# An antibody Fv against a Flavobacterium DUF4878 protein

The binder covers an acidic helical face of its target, a DUF4878 domain-containing protein from Flavobacterium, together with neighbouring strands and their loops. Every structure and binding effect described here comes from computation, not from measurement.

Target sequence: MIKYFTVIVFLFYNCTFAQQANNAAVENSIKANFSVKVLEAYEENSFSKLEDFYELLEMYSAKNTSNTLKKQLKERIDALCKENISVSDFFTSDKISVDRLLEKVASKELKFEVKNIQKVKTFGNYWTASYILTIQRDTETLQKNISQRIYFYPEAKTFGNKKKEVWSLFLGEME

Starting Fv: VH: EVQLQQSGAELVKPGASVKLSCTASGFTYTRSKTHWVKQRPEQGLEWIGRIKPITGAPRYDPKFQGKATITADTSSNSAYLQVSSLTSEDTAVYYCAREVNSTVTLVYWGQGTSVTVSS VL: DIQMTQTTSSLSASLGDRVTISCRASQDINNLVNWYQQKPDGTVKLLIYYANKLQSGVPSRFSGSGSGTDYSLTISNLEQEDVATYFCQQYWPDPWTFGGGTKLEIK

Modelled complex:
Amino acid sequence: MIKYFTVIVFLFYNCTFAQQANNAAVENSIKANFSVKVLEAYEENSFSKLEDFYELLEMYSAKNTSNTLKKQLKERIDALCKENISVSDFFTSDKISVDRLLEKVASKELKFEVKNIQKVKTFGNYWTASYILTIQRDTETLQKNISQRIYFYPEAKTFGNKKKEVWSLFLGEME
Amino acid sequence: EVQLQQSGAELVKPGASVKLSCTASGFTYTRSKTHWVKQRPEQGLEWIGRIKPITGAPRYDPKFQGKATITADTSSNSAYLQVSSLTSEDTAVYYCAREVNSTVTLVYWGQGTSVTVSS
Amino acid sequence: DIQMTQTTSSLSASLGDRVTISCRASQDINNLVNWYQQKPDGTVKLLIYYANKLQSGVPSRFSGSGSGTDYSLTISNLEQEDVATYFCQQYWPDPWTFGGGTKLEIK
């Protein structure tokens, strides 16, 4: 258990320090190793995670959501996100943590819809997505234009008694 | 290739219910929202509602609340529309349509299912 | 609910013409407007989304414009295959709503 923890932390730090040098190599490896259809599937999955985030956030914002359900929703929202990302406060445009966003939307009875998602630019281990967010509260509708990073990296996953390397996707910062 | 195949034409009596199906091939249903659209003879298009795959929670035009029921079955990659307490006003072609992960709205459309309510 | 109004229900034009179909929303919808083509056989196809973006595989003679409450679809160099009914549709708030349609015929 300690060895796995050390290896994971070590890989994280090494990826961070070498990020600029590795961005071109990671992008070229993706293009060299994946068909157009596989890359499209990863892109579609990343957009689905954006939709999932706002669906869970909507459930979190319901007035009757119990504290037990809120904890479960927070765990699912955190699992979608890269650790320690900053997001927008949709009402002030300030950059805040995911935890702070959850506090601000709690019991507000918000309806979220994501529209017109598109991939704008690819960097080594993330791409930038732009999209339109509508937020309904009572009879009012707000529109926000959001640019957000979506990170991807290799991850070993177990299928039955075998391990396979897959690319995992995580939501990143709103810019 | 993405395709939406809808169930066949229905001839039904007033007061009954009908359940229409829409089956997708070529994409993962759990990630795509399905919409239902009504078109009466010689009339325009009416949005009935949609279903969000992760929650299974439908959204309806209030005009169809209680009249229409939208459900989904991710294991068969299908969505369903049930129309209850049928009247002559329910005689229409019903379309299913799917979004592409909220990138572009209703890109894929089924062929339509004709429902005729006849006394 | 947002009403989408296409005041022209029917339009006749000649091959090669430029045709403009108008659509008005009952309030500002922030360019969240689509245009659809419905062929006489019932086939429905997305042409334009987000007011002015051309859907993949749609001929470039189709274009969209507008902002606020006023939107339009333009078909340049009209062809026989363009005989159809054209619908605008807003997707800003729920419920989504369609215009009444504009039937295009060739003289």

Numbering runs sequentially along each chain rather than following an antibody scheme. Binder residues are marked VH or VL, and unmarked residues belong to the target. Each trial is compared with the baseline, the best design so far.

## The VH loops and their VL neighbours

Trial 1 combines VH I54Y and VH S102E, and computed binding goes down sharply. VH S102, in CDR-H3, hydrogen-bonds to E51 and to the backbone of V114, N116 and I117, whereas VH I54 only grazes D52 and R76. The variant has no reliable pose. A glutamate beside E51 plausibly brings repulsion and crowding, although the tyrosine may also contribute.

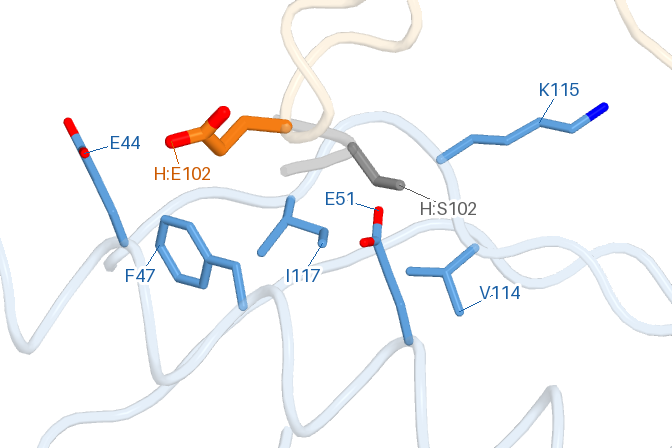
VH S102E near E51, V114 and I117, with the old side chain gray, the new one orange and target residues blue. In every panel, a dashed line is a polar contact in that particular model; some don't hold up in repeat predictions, and the text doesn't count them.

With VH K33R and VL Y49D in trial 2, predicted affinity falls steeply. VH K33 of CDR-H1 forms a salt bridge with E113, and the framework residue VL Y49 brushes N116. Arginine keeps the charge but changes its shape, while aspartate adds acid near an acidic target. No dependable pose shows which matters.

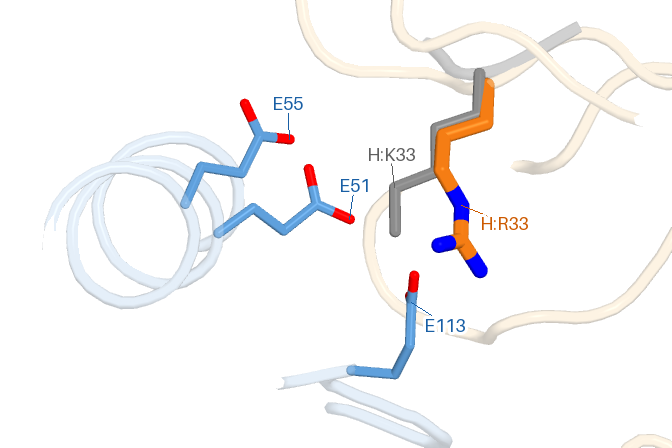
VH K33R near E51, E55 and E113, with the variant laid onto the earlier pose.

Trial 3 pairs VH N101Y with VL Y50F and is far inferior by the score. VH N101 lies against E44 and F47 and bonds to the E44 backbone, while VL Y50, in CDR-L2, rests on N116 and I132. One swap adds a ring and the other removes a hydroxyl, but the variant cannot be placed with confidence and their effects cannot be separated.

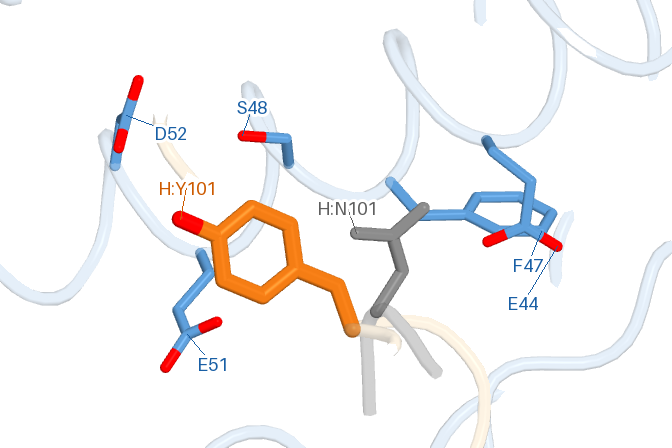
VH N101Y beside E44, F47 and S48.

In trial 4, VH R50H and VH S102G make the design much less likely to bind, by the model. Histidine is shorter than arginine and mostly neutral, so it probably cannot keep the VH R50 salt bridge to E113. Glycine lacks the hydroxyl that VH S102 offers E51 and may loosen the loop. No trustworthy pose emerges.

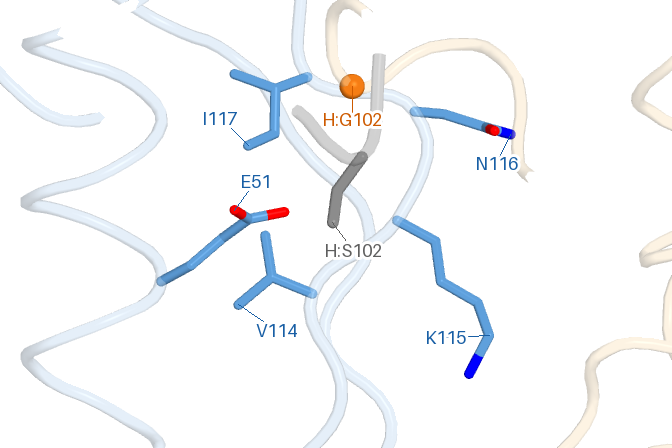
VH S102G beside E51 and the stretch from V114 to I117.

The swaps of trial 5, VH T55L and VL Y91Q, are expected to reduce affinity greatly. VH T55 sits against E55, whose charge would suit leucine poorly. VL Y91, in CDR-L3, lies on K115 and N116 and hydrogen-bonds to both, and glutamine lacks its broad ring. Either change could explain why the pose becomes uncertain.

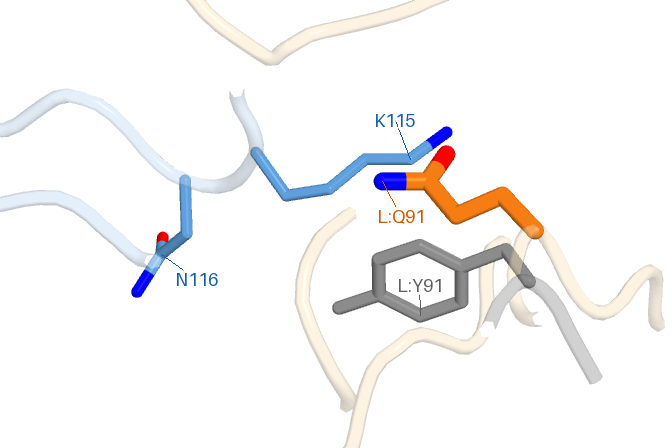
VL Y91Q beside K115 and N116.

## The outer loop and the acidic centre

Trial 6 makes the single swap VL P93R, and predicted affinity rises. The proline hardly reaches K115, Q136 and T141. Arginine extends along Q136 and T139, hydrogen-bonding to T141 and to the backbone of D138 and T139. Its length and many donor groups appear well suited to this loop. VL L32 also settles against K115, though VL N30 leaves Q143 and VH S102 no longer packs against E51. This design becomes the baseline.

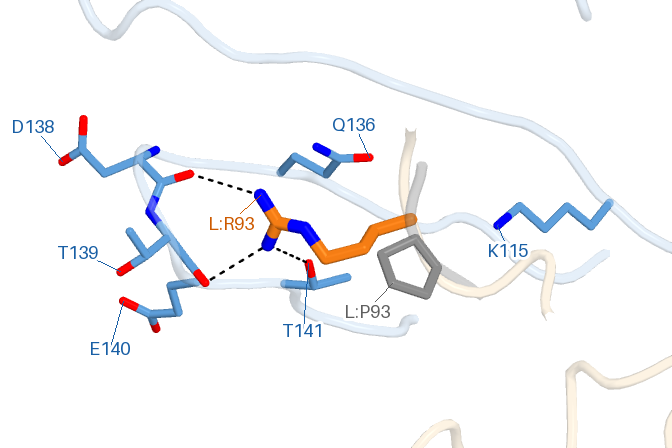
VL P93R beside Q136, D138, T139, E140 and T141.

Trial 7 introduces VH E99R, and computed binding goes down. The glutamate in CDR-H3 sits close to the like charges of E51 and E113, and arginine forms salt bridges with both. Despite this and other new contacts, hydrogen bonds are lost from VH R31 to S48, VH T55 to E55 and VH N101 to the E44 backbone. Relieving the local repulsion seems to cost the fit along the helix, and the glutamate stays.

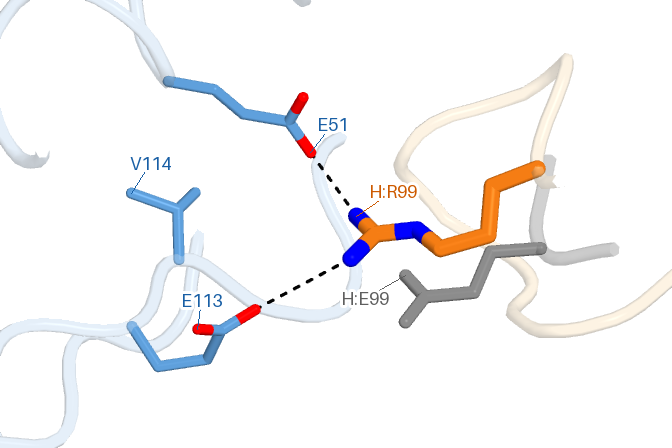
VH E99R beside E51, E113 and V114.

Trial 8, with VH G56S and VH S102H, is far inferior by the score. VH G56 has no lasting target contact, whereas VH S102 is tucked against V114 and I117. The model finds no convincing pose. Histidine may be too bulky there, and the glutamate and glycine variants also fare badly, but each has a companion swap, so a preference for serine remains an inference.

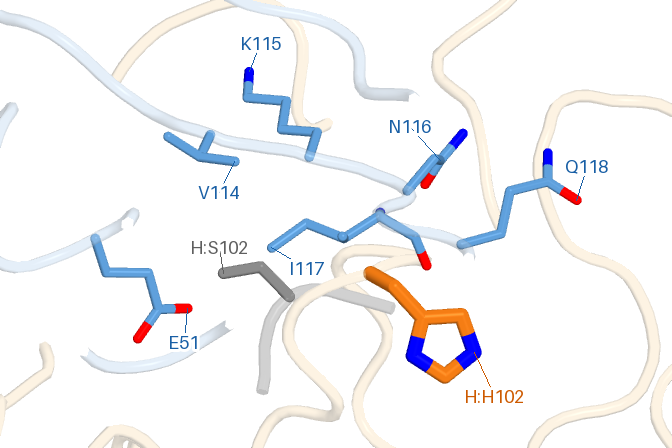
VH S102H near E51, V114, N116 and I117, with the variant laid onto the earlier pose.

In trial 9, VH R50N alone is expected to reduce affinity severely. Short, neutral asparagine cannot reproduce the salt bridge from CDR-H2 to E113, and no reliable pose remains. Together with the histidine variant, this suggests that the position needs a long, positive side chain.

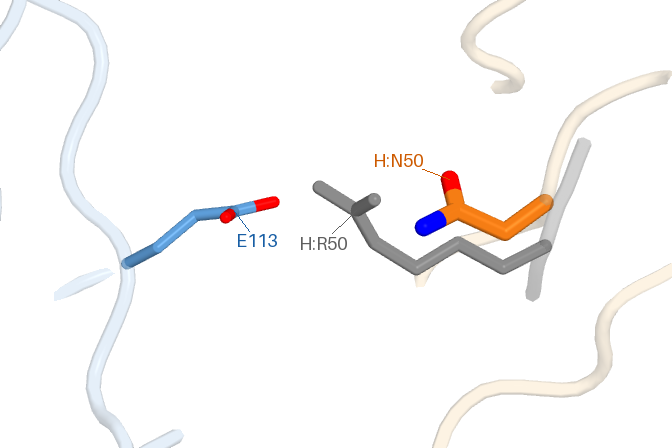
VH R50N beside E113.

## CDR-H2 and the VL loops

Trial 10 joins VH K52H to VL Y50L, and computed binding goes down a long way. In the baseline, VH K52 hydrogen-bonds to S48 and forms salt bridges with E51 and D52, while VL Y50 rests on I132. Histidine gives up reach and most of the charge, and leucine gives up the ring. The pose is too uncertain to apportion the loss.

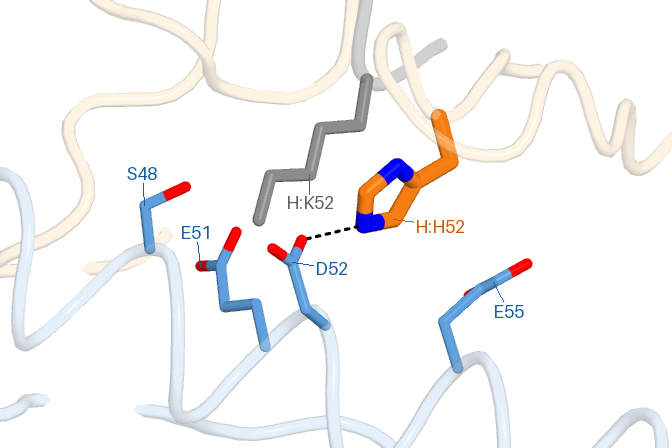
VH K52H beside S48, E51, D52 and E55.

VL Y50I, the only swap in trial 11, leaves the design much less likely to bind, by the model. Isoleucine might seem a natural partner for I132, yet the variant has no dependable pose. Since the phenylalanine and leucine variants also do poorly, hydrophobicity alone is probably insufficient. The tyrosine's modest contact does not explain so large an effect.

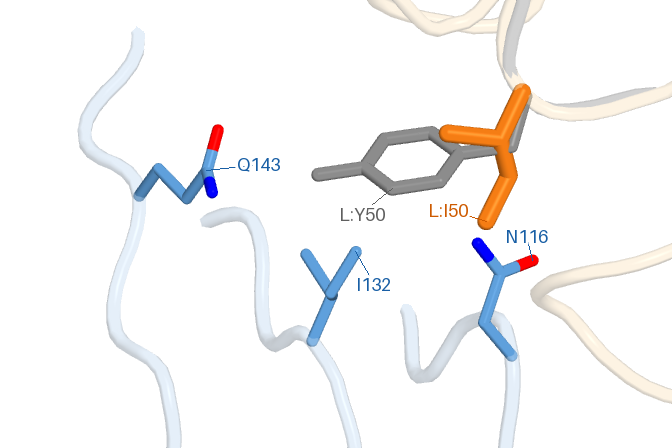
VL Y50I near N116, I132 and Q143, with the variant laid onto the earlier pose.

Trial 12 combines VH K52R and VL W96Y and is superior by the score. Arginine keeps the lysine's bonds to S48, E51 and D52 and adds a salt bridge to E55, its broad charged tip spanning the acidic patch. VL Y96 hydrogen-bonds to E113, where tryptophan has no stable contact. VH K33 also pairs with E51, although VH R31 loses its bonds to S48 and D52. Either swap may account for the gain, and both enter the baseline.

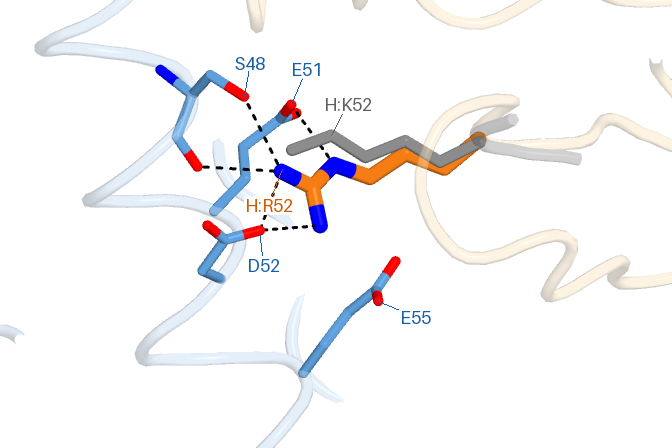
VH K52R beside S48, E51, D52 and E55.

With VL Y50W and VL R93Y in trial 13, predicted affinity falls heavily. Tryptophan still lies on I132 and also touches N116. Tyrosine, however, only skims K115, Q136 and T141, giving up the arginine's hydrogen bonds to the D138–E140 backbone and T141. VH S102 also loses its backbone bonds to N116 and I117, so the disturbance extends beyond VL.

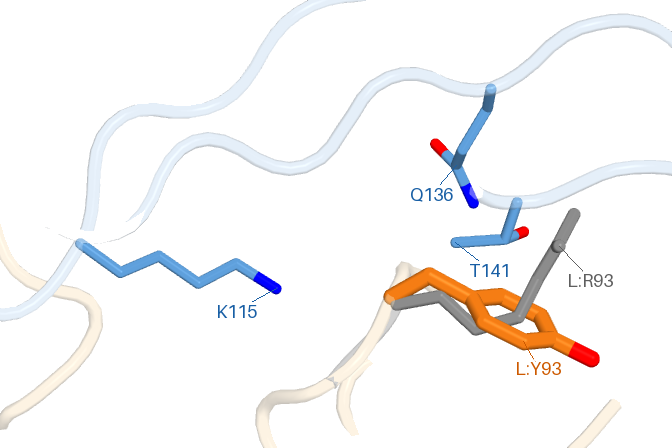
VL R93Y near K115, Q136 and T141, with the old binder laid onto the new pose.

Trial 14 pairs VH R31S with VL R93K, and the design is less likely to bind, by the model. Serine touches S48 as VH R31 does. Lysine keeps the charge at VL position 93 but makes only glancing contact with the loop, and VL D94 loses its backbone bond to Q136. This points to arginine's hydrogen-bonding geometry rather than charge alone, though the VH swap may contribute.

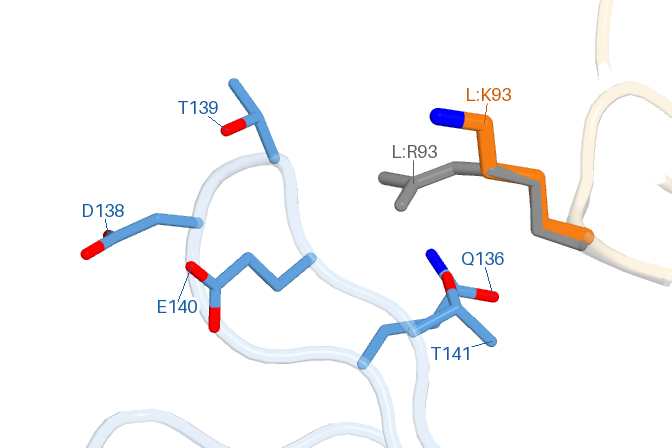
VL R93K beside Q136, D138, T139, E140 and T141.

## CDR-H3 and the strand edge

In trial 15, VH R59E and VH T103F send computed binding far down. VH R59 forms salt bridges with E58 and E113, and VH T103 pairs its backbone with N116. Neither replacement keeps a stable contact. The pose shifts, and VH K33 and VH R50 both lose E113. Charge repulsion and the bulk of phenylalanine are each plausible causes.

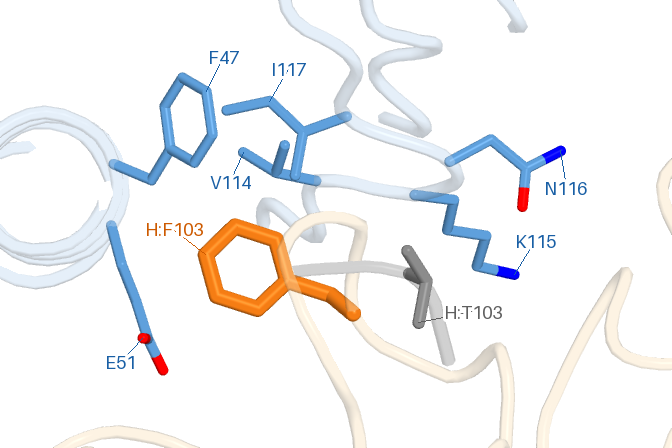
VH T103F near F47, K115, N116 and I117.

Trial 16 combines VH N101Y and VH V104S, which are expected to enhance affinity. The asparagine touches only F47 in the baseline, whereas tyrosine covers E44 and F47, hydrogen-bonds to E44 and pairs its backbone with I117. Serine gives up the valine's contact with E113, stays against K115 and bonds to the N116 backbone. CDR-H1 gains contacts with E40, E43 and E44, while VH S102 loses its bond to E51. Both swaps are kept, with the credit unresolved. Tyrosine's poor showing in trial 3 may therefore reflect VL Y50F or the different surrounding sequence.

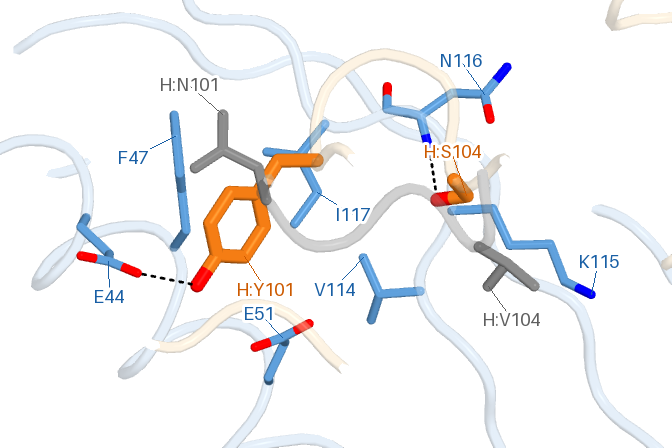
VH N101Y and VH V104S near E44, F47, K115, N116 and I117.

## What the target wants from a binder

The best design carries VH K52R, N101Y and V104S with VL P93R and W96Y. It is far superior to the start by the score, and its modelled interface is confident.

Final Fv: VH: EVQLQQSGAELVKPGASVKLSCTASGFTYTRSKTHWVKQRPEQGLEWIGRIRPITGAPRYDPKFQGKATITADTSSNSAYLQVSSLTSEDTAVYYCAREVYSTSTLVYWGQGTSVTVSS VL: DIQMTQTTSSLSASLGDRVTISCRASQDINNLVNWYQQKPDGTVKLLIYYANKLQSGVPSRFSGSGSGTDYSLTISNLEQEDVATYFCQQYWRDPYTFGGGTKLEIK

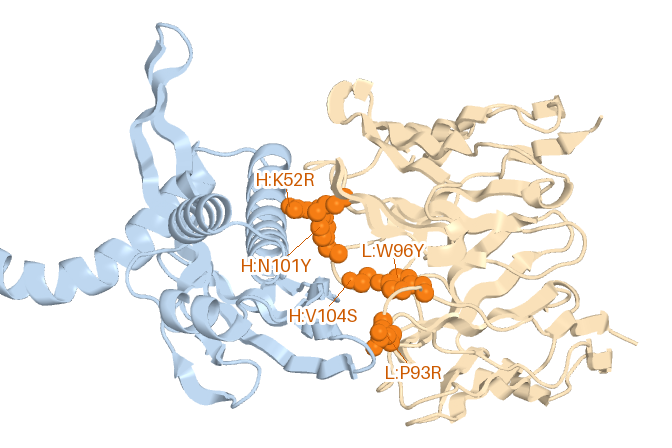
The final complex, with the target pale blue, the binder pale orange and side chains that differ from the start as orange spheres.

The predictions favor long, positive side chains facing the acidic surface: VH K33 and VH R50 at E113, VH R52 across E51, D52 and E55, and VH R59 at E58. At the D138–T141 loop they favor arginine at VL position 93, with its several hydrogen-bond donors. The effects of VH R50 and VL R93 are the clearest, since each position is tested by a lone swap.

Around K115–I117, the favored CDR-H3 has small polar residues at VH positions 102 to 104, with VH Y101 lying on E44 and F47, although this evidence comes from paired swaps. On the VL side, the predictions support keeping VL Y50 against I132 and, less directly, VL Y91 against K115.

They argue against shortening or reversing the positive charges of CDR-H2, putting bulk at VH positions 102 and 103, and treating lysine or another hydrophobic residue as an automatic substitute for arginine or tyrosine. They also disfavor arginine at VH position 99, where new salt bridges come with lower predicted affinity for the interface as a whole.